The target is a bacterial helix-turn-helix protein.

Target sequence: MRITNAIKIAVILRALRNAFGLSQQGLATAAKCSRPTINRIESLDKASPRSDTVDELLQVFRDKGAEIQIGDEEVLIRFTKEALLAAGQGITSGSKRTNLDD

Starting minibinder sequence: DPSRFLRRLLLALTRSFSEGLASYVVVEARRVPGPDEDIYEFTFRLLDSEEEVERILEEPDPPTFVFPADATDEAFREFFREFARFLQ

Co-folded model of the target and the binder:
């Protein structure tokens, strides 16, 4: 069975949102859309997501330095070194670093 | 720490891709030239069968890692060990 575009979108949004530490409401606020809209996309509600809505959501992550391309057979994510360093700084600037195990 | 963030991202992506949707996730990581600096590029492919995995592994330039849907942190640590040198 072929993976649909709606499935790829739902998966990538949930994973990126969690990796960047955003709640559904946090993503909704950043993308200027409603939380129920994000929930319908992530839960694979029957409606196909609108392309303009998806573009707005992906722009949030693009602004954080993650360029995403969703192809027919693959998902591509690109970072600059600067973007990876910024994401790795995460929560604080100027704070002392702690050693964290997984 | 960019290595830690990237590990969390790839683990989350792999689990999200594999939650009932595919049996394997193929991951490739590349450093490609950009206009001003190198770009770190990650490609994810979802596969449903062992035959598809075997076909991809027999290609002239096969992917670095293939993960089953329930891959452990250990498998990802090996991947990131190689990739960490690549990020230097």

All structures and outcomes here were computed, so each verdict reflects a predicted interface and not a measured affinity.

## Trial 1: Glu37 and Asp48

The binder took two swaps, glutamate 37 to tyrosine and aspartate 48 to isoleucine, and computed binding went down. Glu37 had rested on target Thr80, near the like charge of Glu82. Tyrosine removed that repulsion but no longer lay against Thr80. Ile48 reached target Ile3, where aspartate had only grazed Met1, but the binder's second strand lost packing with target Glu74, Leu76 and Arg78. Neither swap could be blamed alone.

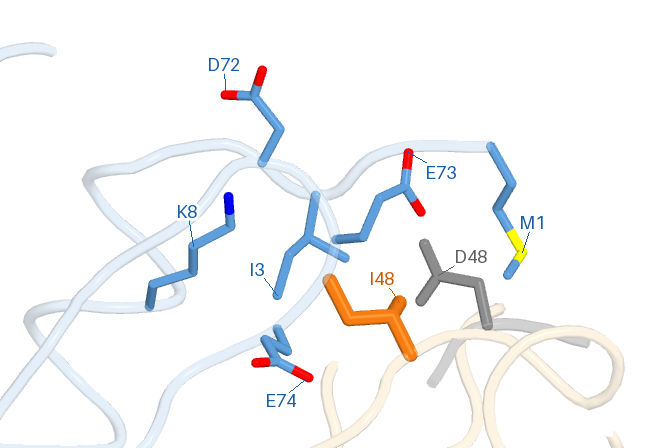
Aspartate 48 to isoleucine near target Met1, Ile3 and Lys8, with the old side chain gray, the new one orange and target residues blue. The close-ups each come from a single predicted structure, whose polar contacts are dashed; the discussion ignores those that don't recur across predictions.

## Trial 2: Leu21 and Thr43

Changing leucine 21 to lysine and threonine 43 to valine lowered computed binding. Leu21, in a binder loop, had lightly touched target Ile3, Ile7 and Val11, whereas lysine found no lasting partner. Valine kept threonine's contact with target Glu74, though binder Arg45 lost its own. A charge beside hydrophobic residues may have been the larger cost.

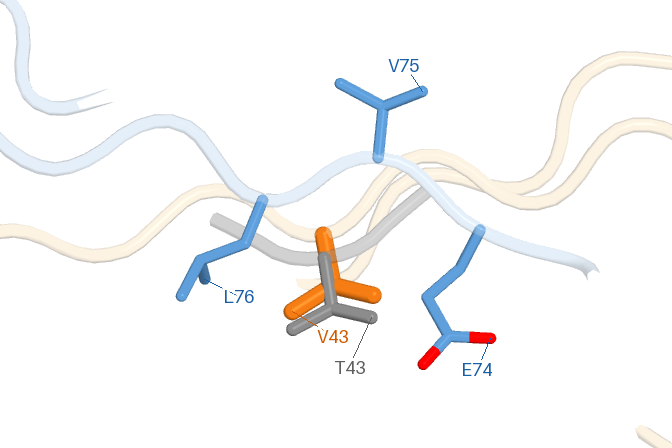
Threonine 43 to valine, with target Glu74, Val75 and Leu76.

## Trial 3: Arg7

With arginine 7 to tyrosine, computed binding held about level. Neither side chain engaged the target steadily from this spot in the binder's first helix. Elsewhere, binder Arg4 gained target Ile91, while binder Glu19 lost its salt bridge to target Arg14. The starting design remained the template.

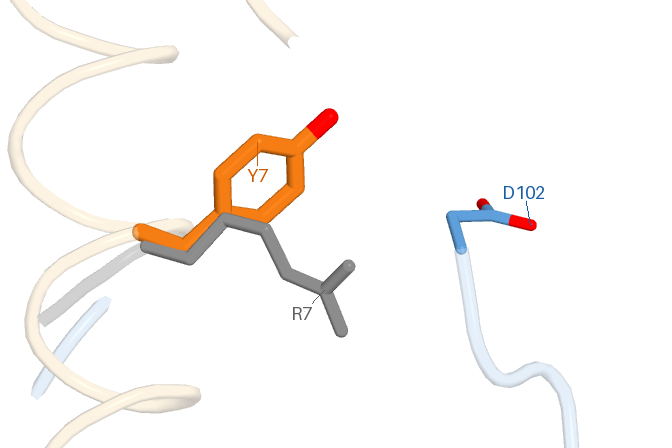
Arginine 7 to tyrosine, with target Asp102.

## Trial 4: Arg15

Computed binding went up on swapping arginine 15 to glutamate. Arginine had made no stable contact from the first helix, and glutamate only brushed target Asn18 and Lys96. A negative charge plausibly suited the lysine's neighborhood better. Binder Arg4 also gained a hydrogen bond to the backbone of target Gly88, and binder Arg77 met target Leu100. This design became the template.

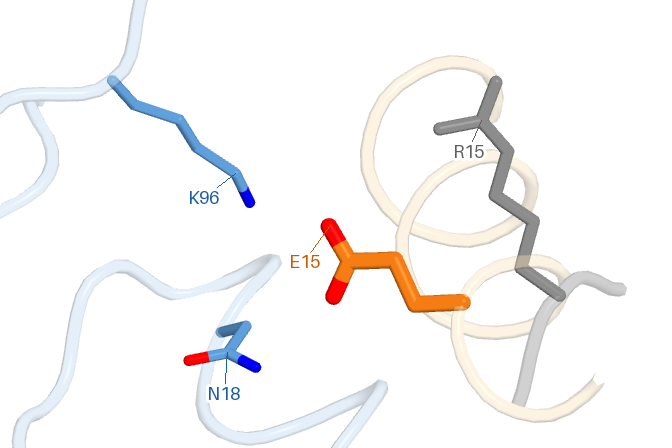
Arginine 15 to glutamate, with target Asn18 and Lys96.

## Trial 5: Phe5 and Phe44

Phenylalanine 5 to methionine, together with phenylalanine 44 to isoleucine, sent computed binding sharply down. From the first helix, Phe5 had nestled among target Ala19, Phe20, Phe79 and Ala87. Methionine reached only Leu84 and Ala87. On the second strand, Ile44 preserved both the backbone hydrogen bond to target Val75 and the packing against Ile77, which made position 5 the likelier cause.

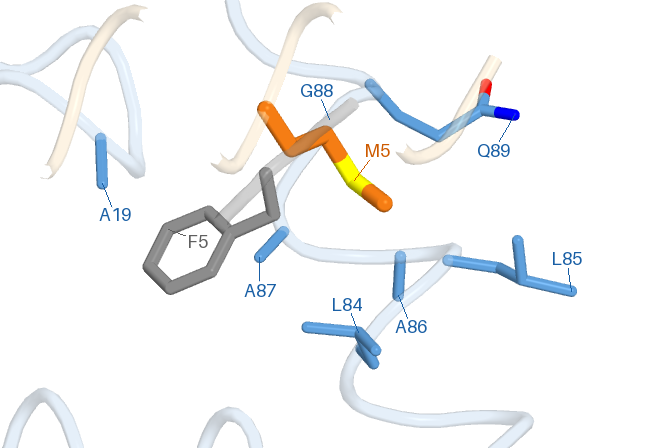
Phenylalanine 5 to methionine, with target Ala19, Leu84 and Ala87.

## Trial 6: Phe5 and Ile39

Phenylalanine 5 to methionine was paired with isoleucine 39 to histidine, and computed binding fell steeply. Met5 left the hydrophobic pocket and lay against target Gly88. His39, on the second strand, kept target Arg78 and added Thr80. Suspicion again fell on the missing ring at position 5.

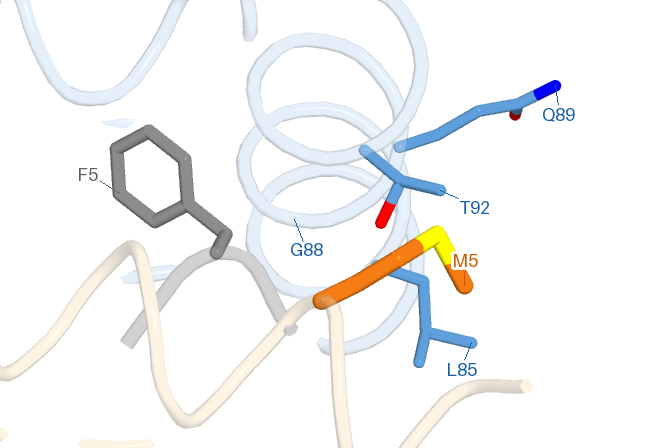
Phenylalanine 5 to methionine, with target Leu85, Gly88 and Gln89.

## Trial 7: Asp48 and Leu87

A large drop in computed binding followed aspartate 48 to phenylalanine and leucine 87 to valine. The template's Asp48 lay against target Met1 and Ile3; the ring spread over Ile3, Lys8, Glu74 and Val75. In the binder's third helix, the shorter Val87 kept a backbone hydrogen bond to target Lys81 but lost Leu84. The pose shifted, so the ring's new contacts may have come at the expense of the overall fit.

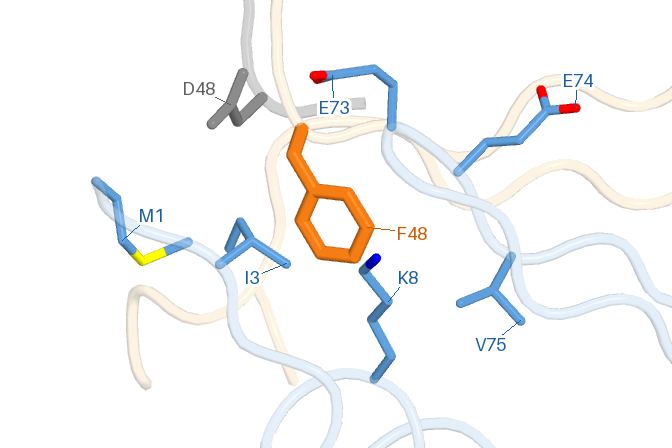
Aspartate 48 to phenylalanine, with target Ile3, Lys8, Glu74 and Val75.

## Trial 8: Asp38 and Asp48

Aspartate 38 to threonine and aspartate 48 to asparagine raised computed binding. Like the aspartate before it, Thr38 only skimmed target Phe79, Thr80 and Lys81, and Asn48 loosened its touch on Met1 and Ile3. These contacts did not explain the gain, though shedding negative charge near the target's acidic strand ends may have helped. Elsewhere, binder Arg8 gained target Gly88 and Thr92, and binder Glu41 regained target Leu76. Both swaps joined Glu15 in the template.

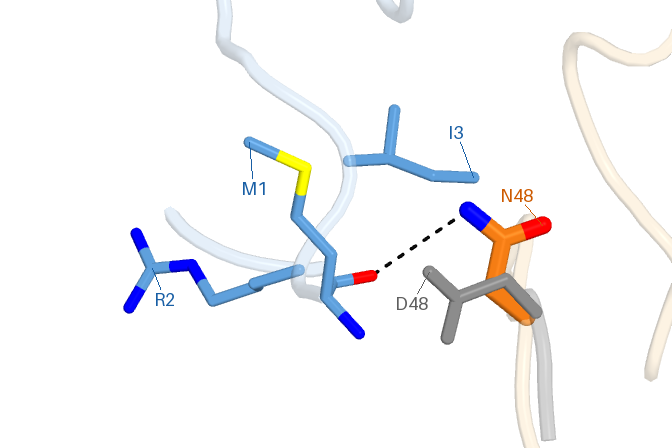
Aspartate 48 to asparagine, with target Met1, Arg2 and Ile3.

## Trial 9: Arg7 and Ala22

After arginine 7 to histidine and alanine 22 to lysine, computed binding went far down. In this template, Arg7 hydrogen-bonded to the backbone of target Asp101, and histidine lost that link. Lys22 gave up alanine's faint loop contact with target Ile3, and the pose moved. Since tyrosine had been tolerated at position 7 in the starting design, the lysine may have shared the blame.

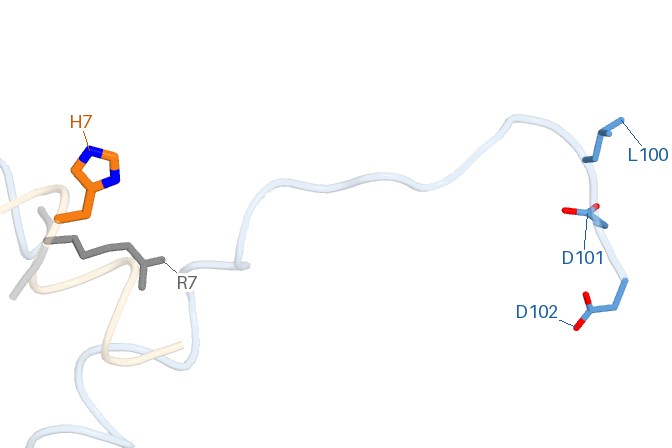
Arginine 7 to histidine, with target Leu100, Asp101 and Asp102.

## Trial 10: Leu21

Leucine 21 to phenylalanine brought computed binding down. Leucine had settled against target Ile7, Val11 and Leu44. The ring kept Ile7 but otherwise turned to Ile3, Lys8, Glu74 and Val75 as the binder shifted. With the earlier lysine, this suggested a site that preferred a hydrophobic side chain of moderate size.

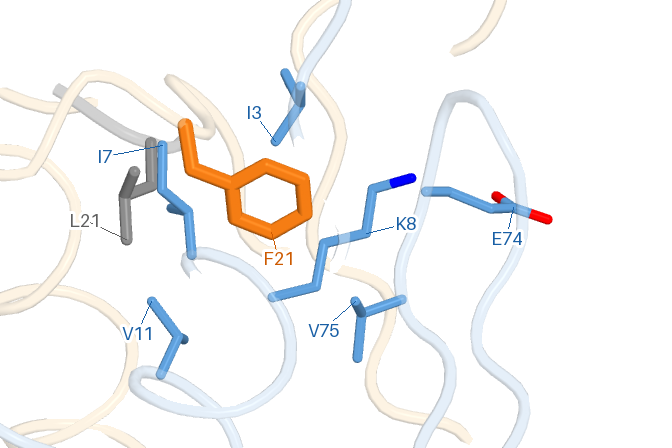
Leucine 21 to phenylalanine, with target Ile3, Ile7, Lys8 and Val11.

## Trial 11: Phe5

On its own, phenylalanine 5 to methionine cut computed binding heavily. Phenylalanine had touched target Ala19, Phe20, Phe79, Leu84 and Ala87; methionine kept only Ala19. Being hydrophobic was evidently not enough, and the pocket seemed to need a broad, rigid ring. This swap could account for much of the loss in trials 5 and 6.

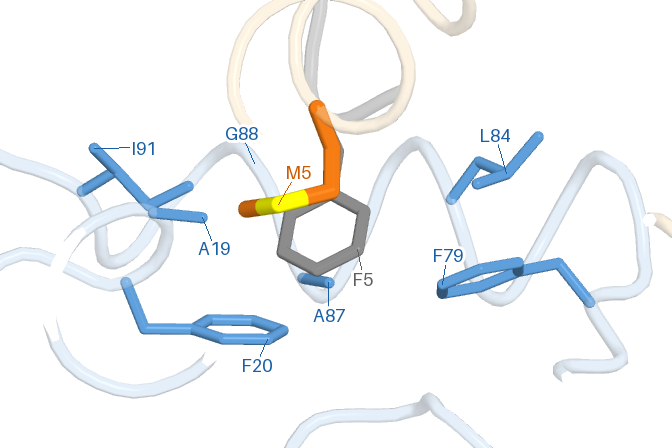
Phenylalanine 5 to methionine, with target Ala19, Phe20, Phe79, Leu84 and Ala87.

## Trial 12: Ala12

Computed binding declined with alanine 12 to serine. Both residues sat against target Ala15, where the binder's first helix met a target helix. A hydroxyl probably suited this close, nonpolar contact poorly, and binder Arg7 and Arg8 also lost hydrogen bonds to the target backbone.

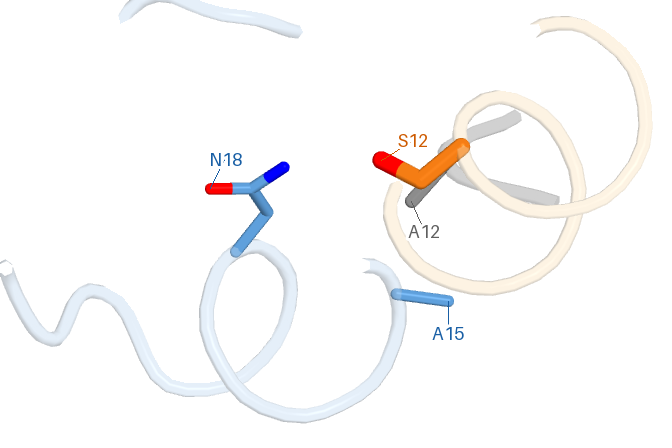
Alanine 12 to serine, with target Ala15 and Asn18.

## Trial 13: Arg4 and Leu21

Combining arginine 4 to glutamate with leucine 21 to phenylalanine drove computed binding far down. Glu4 lay along target Ile91, Thr92 and Ser93, without arginine's hydrogen bond to the Gly88 backbone, which its carboxylate could not donate. This time Phe21 kept leucine's partners. The fall exceeded that with Phe21 alone, suggesting an added cost from the charge reversal.

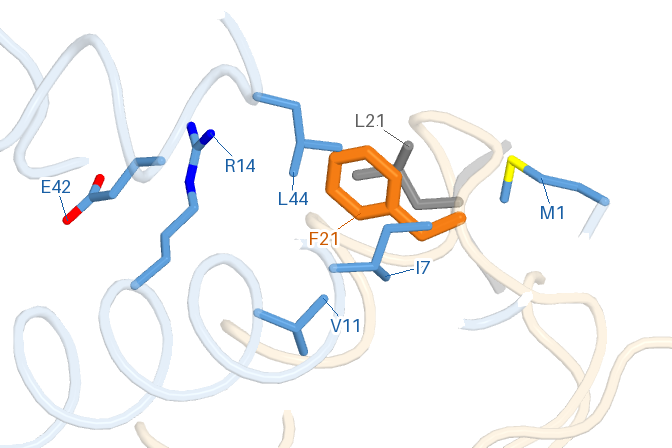
Leucine 21 to phenylalanine, with target Ile7, Val11 and Leu44.

## Trial 14: Arg8

Swapping arginine 8 to leucine reduced computed binding. From the first helix, arginine had hydrogen-bonded to the backbones of target Ala19, Ala87 and Gly90, while lying against Gly88, Thr92 and Asp101. Leucine merely touched Ala19, lacking the reach and the hydrogen-bond donors to tie these segments together.

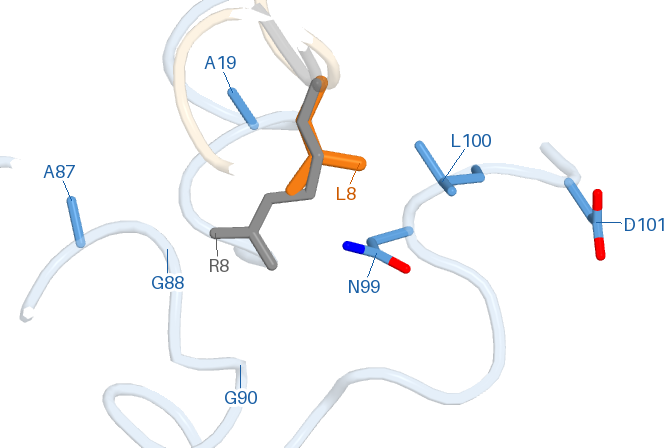
Arginine 8 to leucine, with target Ala19, Ala87, Gly90 and Asp101.

## Trial 15: Phe5 and Asp73

With phenylalanine 5 to threonine and aspartate 73 to leucine, computed binding dropped sharply. The small threonine retained only target Ala87. In the third helix, Leu73 lost aspartate's contact with target Leu100. The result fitted a need for the ring at position 5, although the swaps were not separated.

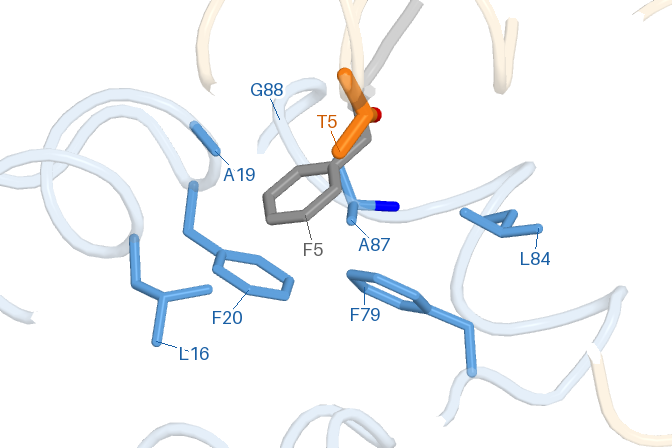
Phenylalanine 5 to threonine, with target Ala19, Phe20, Phe79 and Ala87.

## Trial 16: Glu41

Glutamate 41 to phenylalanine took computed binding down. On the second strand, glutamate had lain against target Leu76 and formed a salt bridge with Arg78. The ring touched Arg78 and Thr80 in a shifted pose, but apparently could not make up for the lost charge pair.

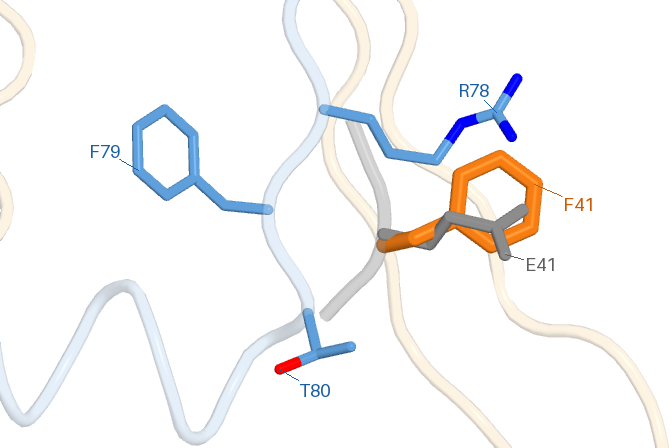
Glutamate 41 to phenylalanine, with target Arg78, Phe79 and Thr80.

## The final design and the target's preferences

The best design came from trial 8 and carried Glu15, Thr38 and Asn48. Its computed binding was far above the start, and its interface was predicted with confidence.

Final sequence: DPSRFLRRLLLALTESFSEGLASYVVVEARRVPGPDETIYEFTFRLLNSEEEVERILEEPDPPTFVFPADATDEAFREFFREFARFLQ

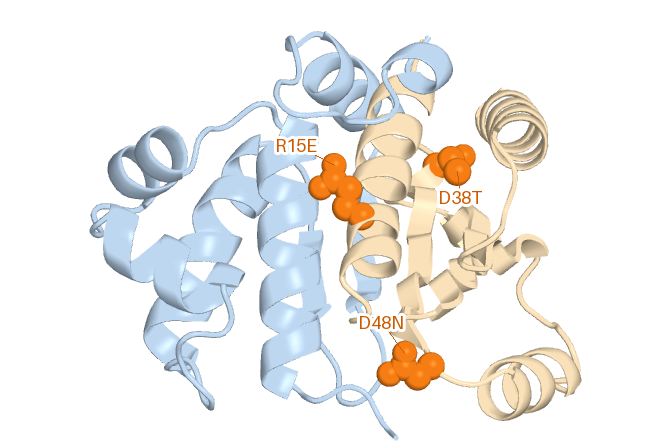
The final complex, target pale blue and binder pale orange, with the swapped side chains as orange spheres.

The predictions favored a binder whose first helix placed an aromatic ring at position 5, between target Phe20 and Phe79, and a small nonpolar residue at 12, against target Ala15. Arginine was preferred at 8, and probably at 4, for hydrogen bonds to the target backbone, while glutamate did better than arginine at 15. Leucine suited position 21, against target Ile7, Val11 and Leu44.

Along the second strand, binder Tyr40, Phe42 and Phe44 paired through their backbones with target Phe79, Ile77 and Val75, and position 41 favored an acid facing target Arg78. Neutral polar residues at 38 and 48 helped as a pair. The predictions argued against replacing Phe5 with methionine or giving up the polar links of Arg8 and Glu41. They also disfavored a ring at 21 and, less certainly, lysine at 21 or 22 and large hydrophobic residues at 48.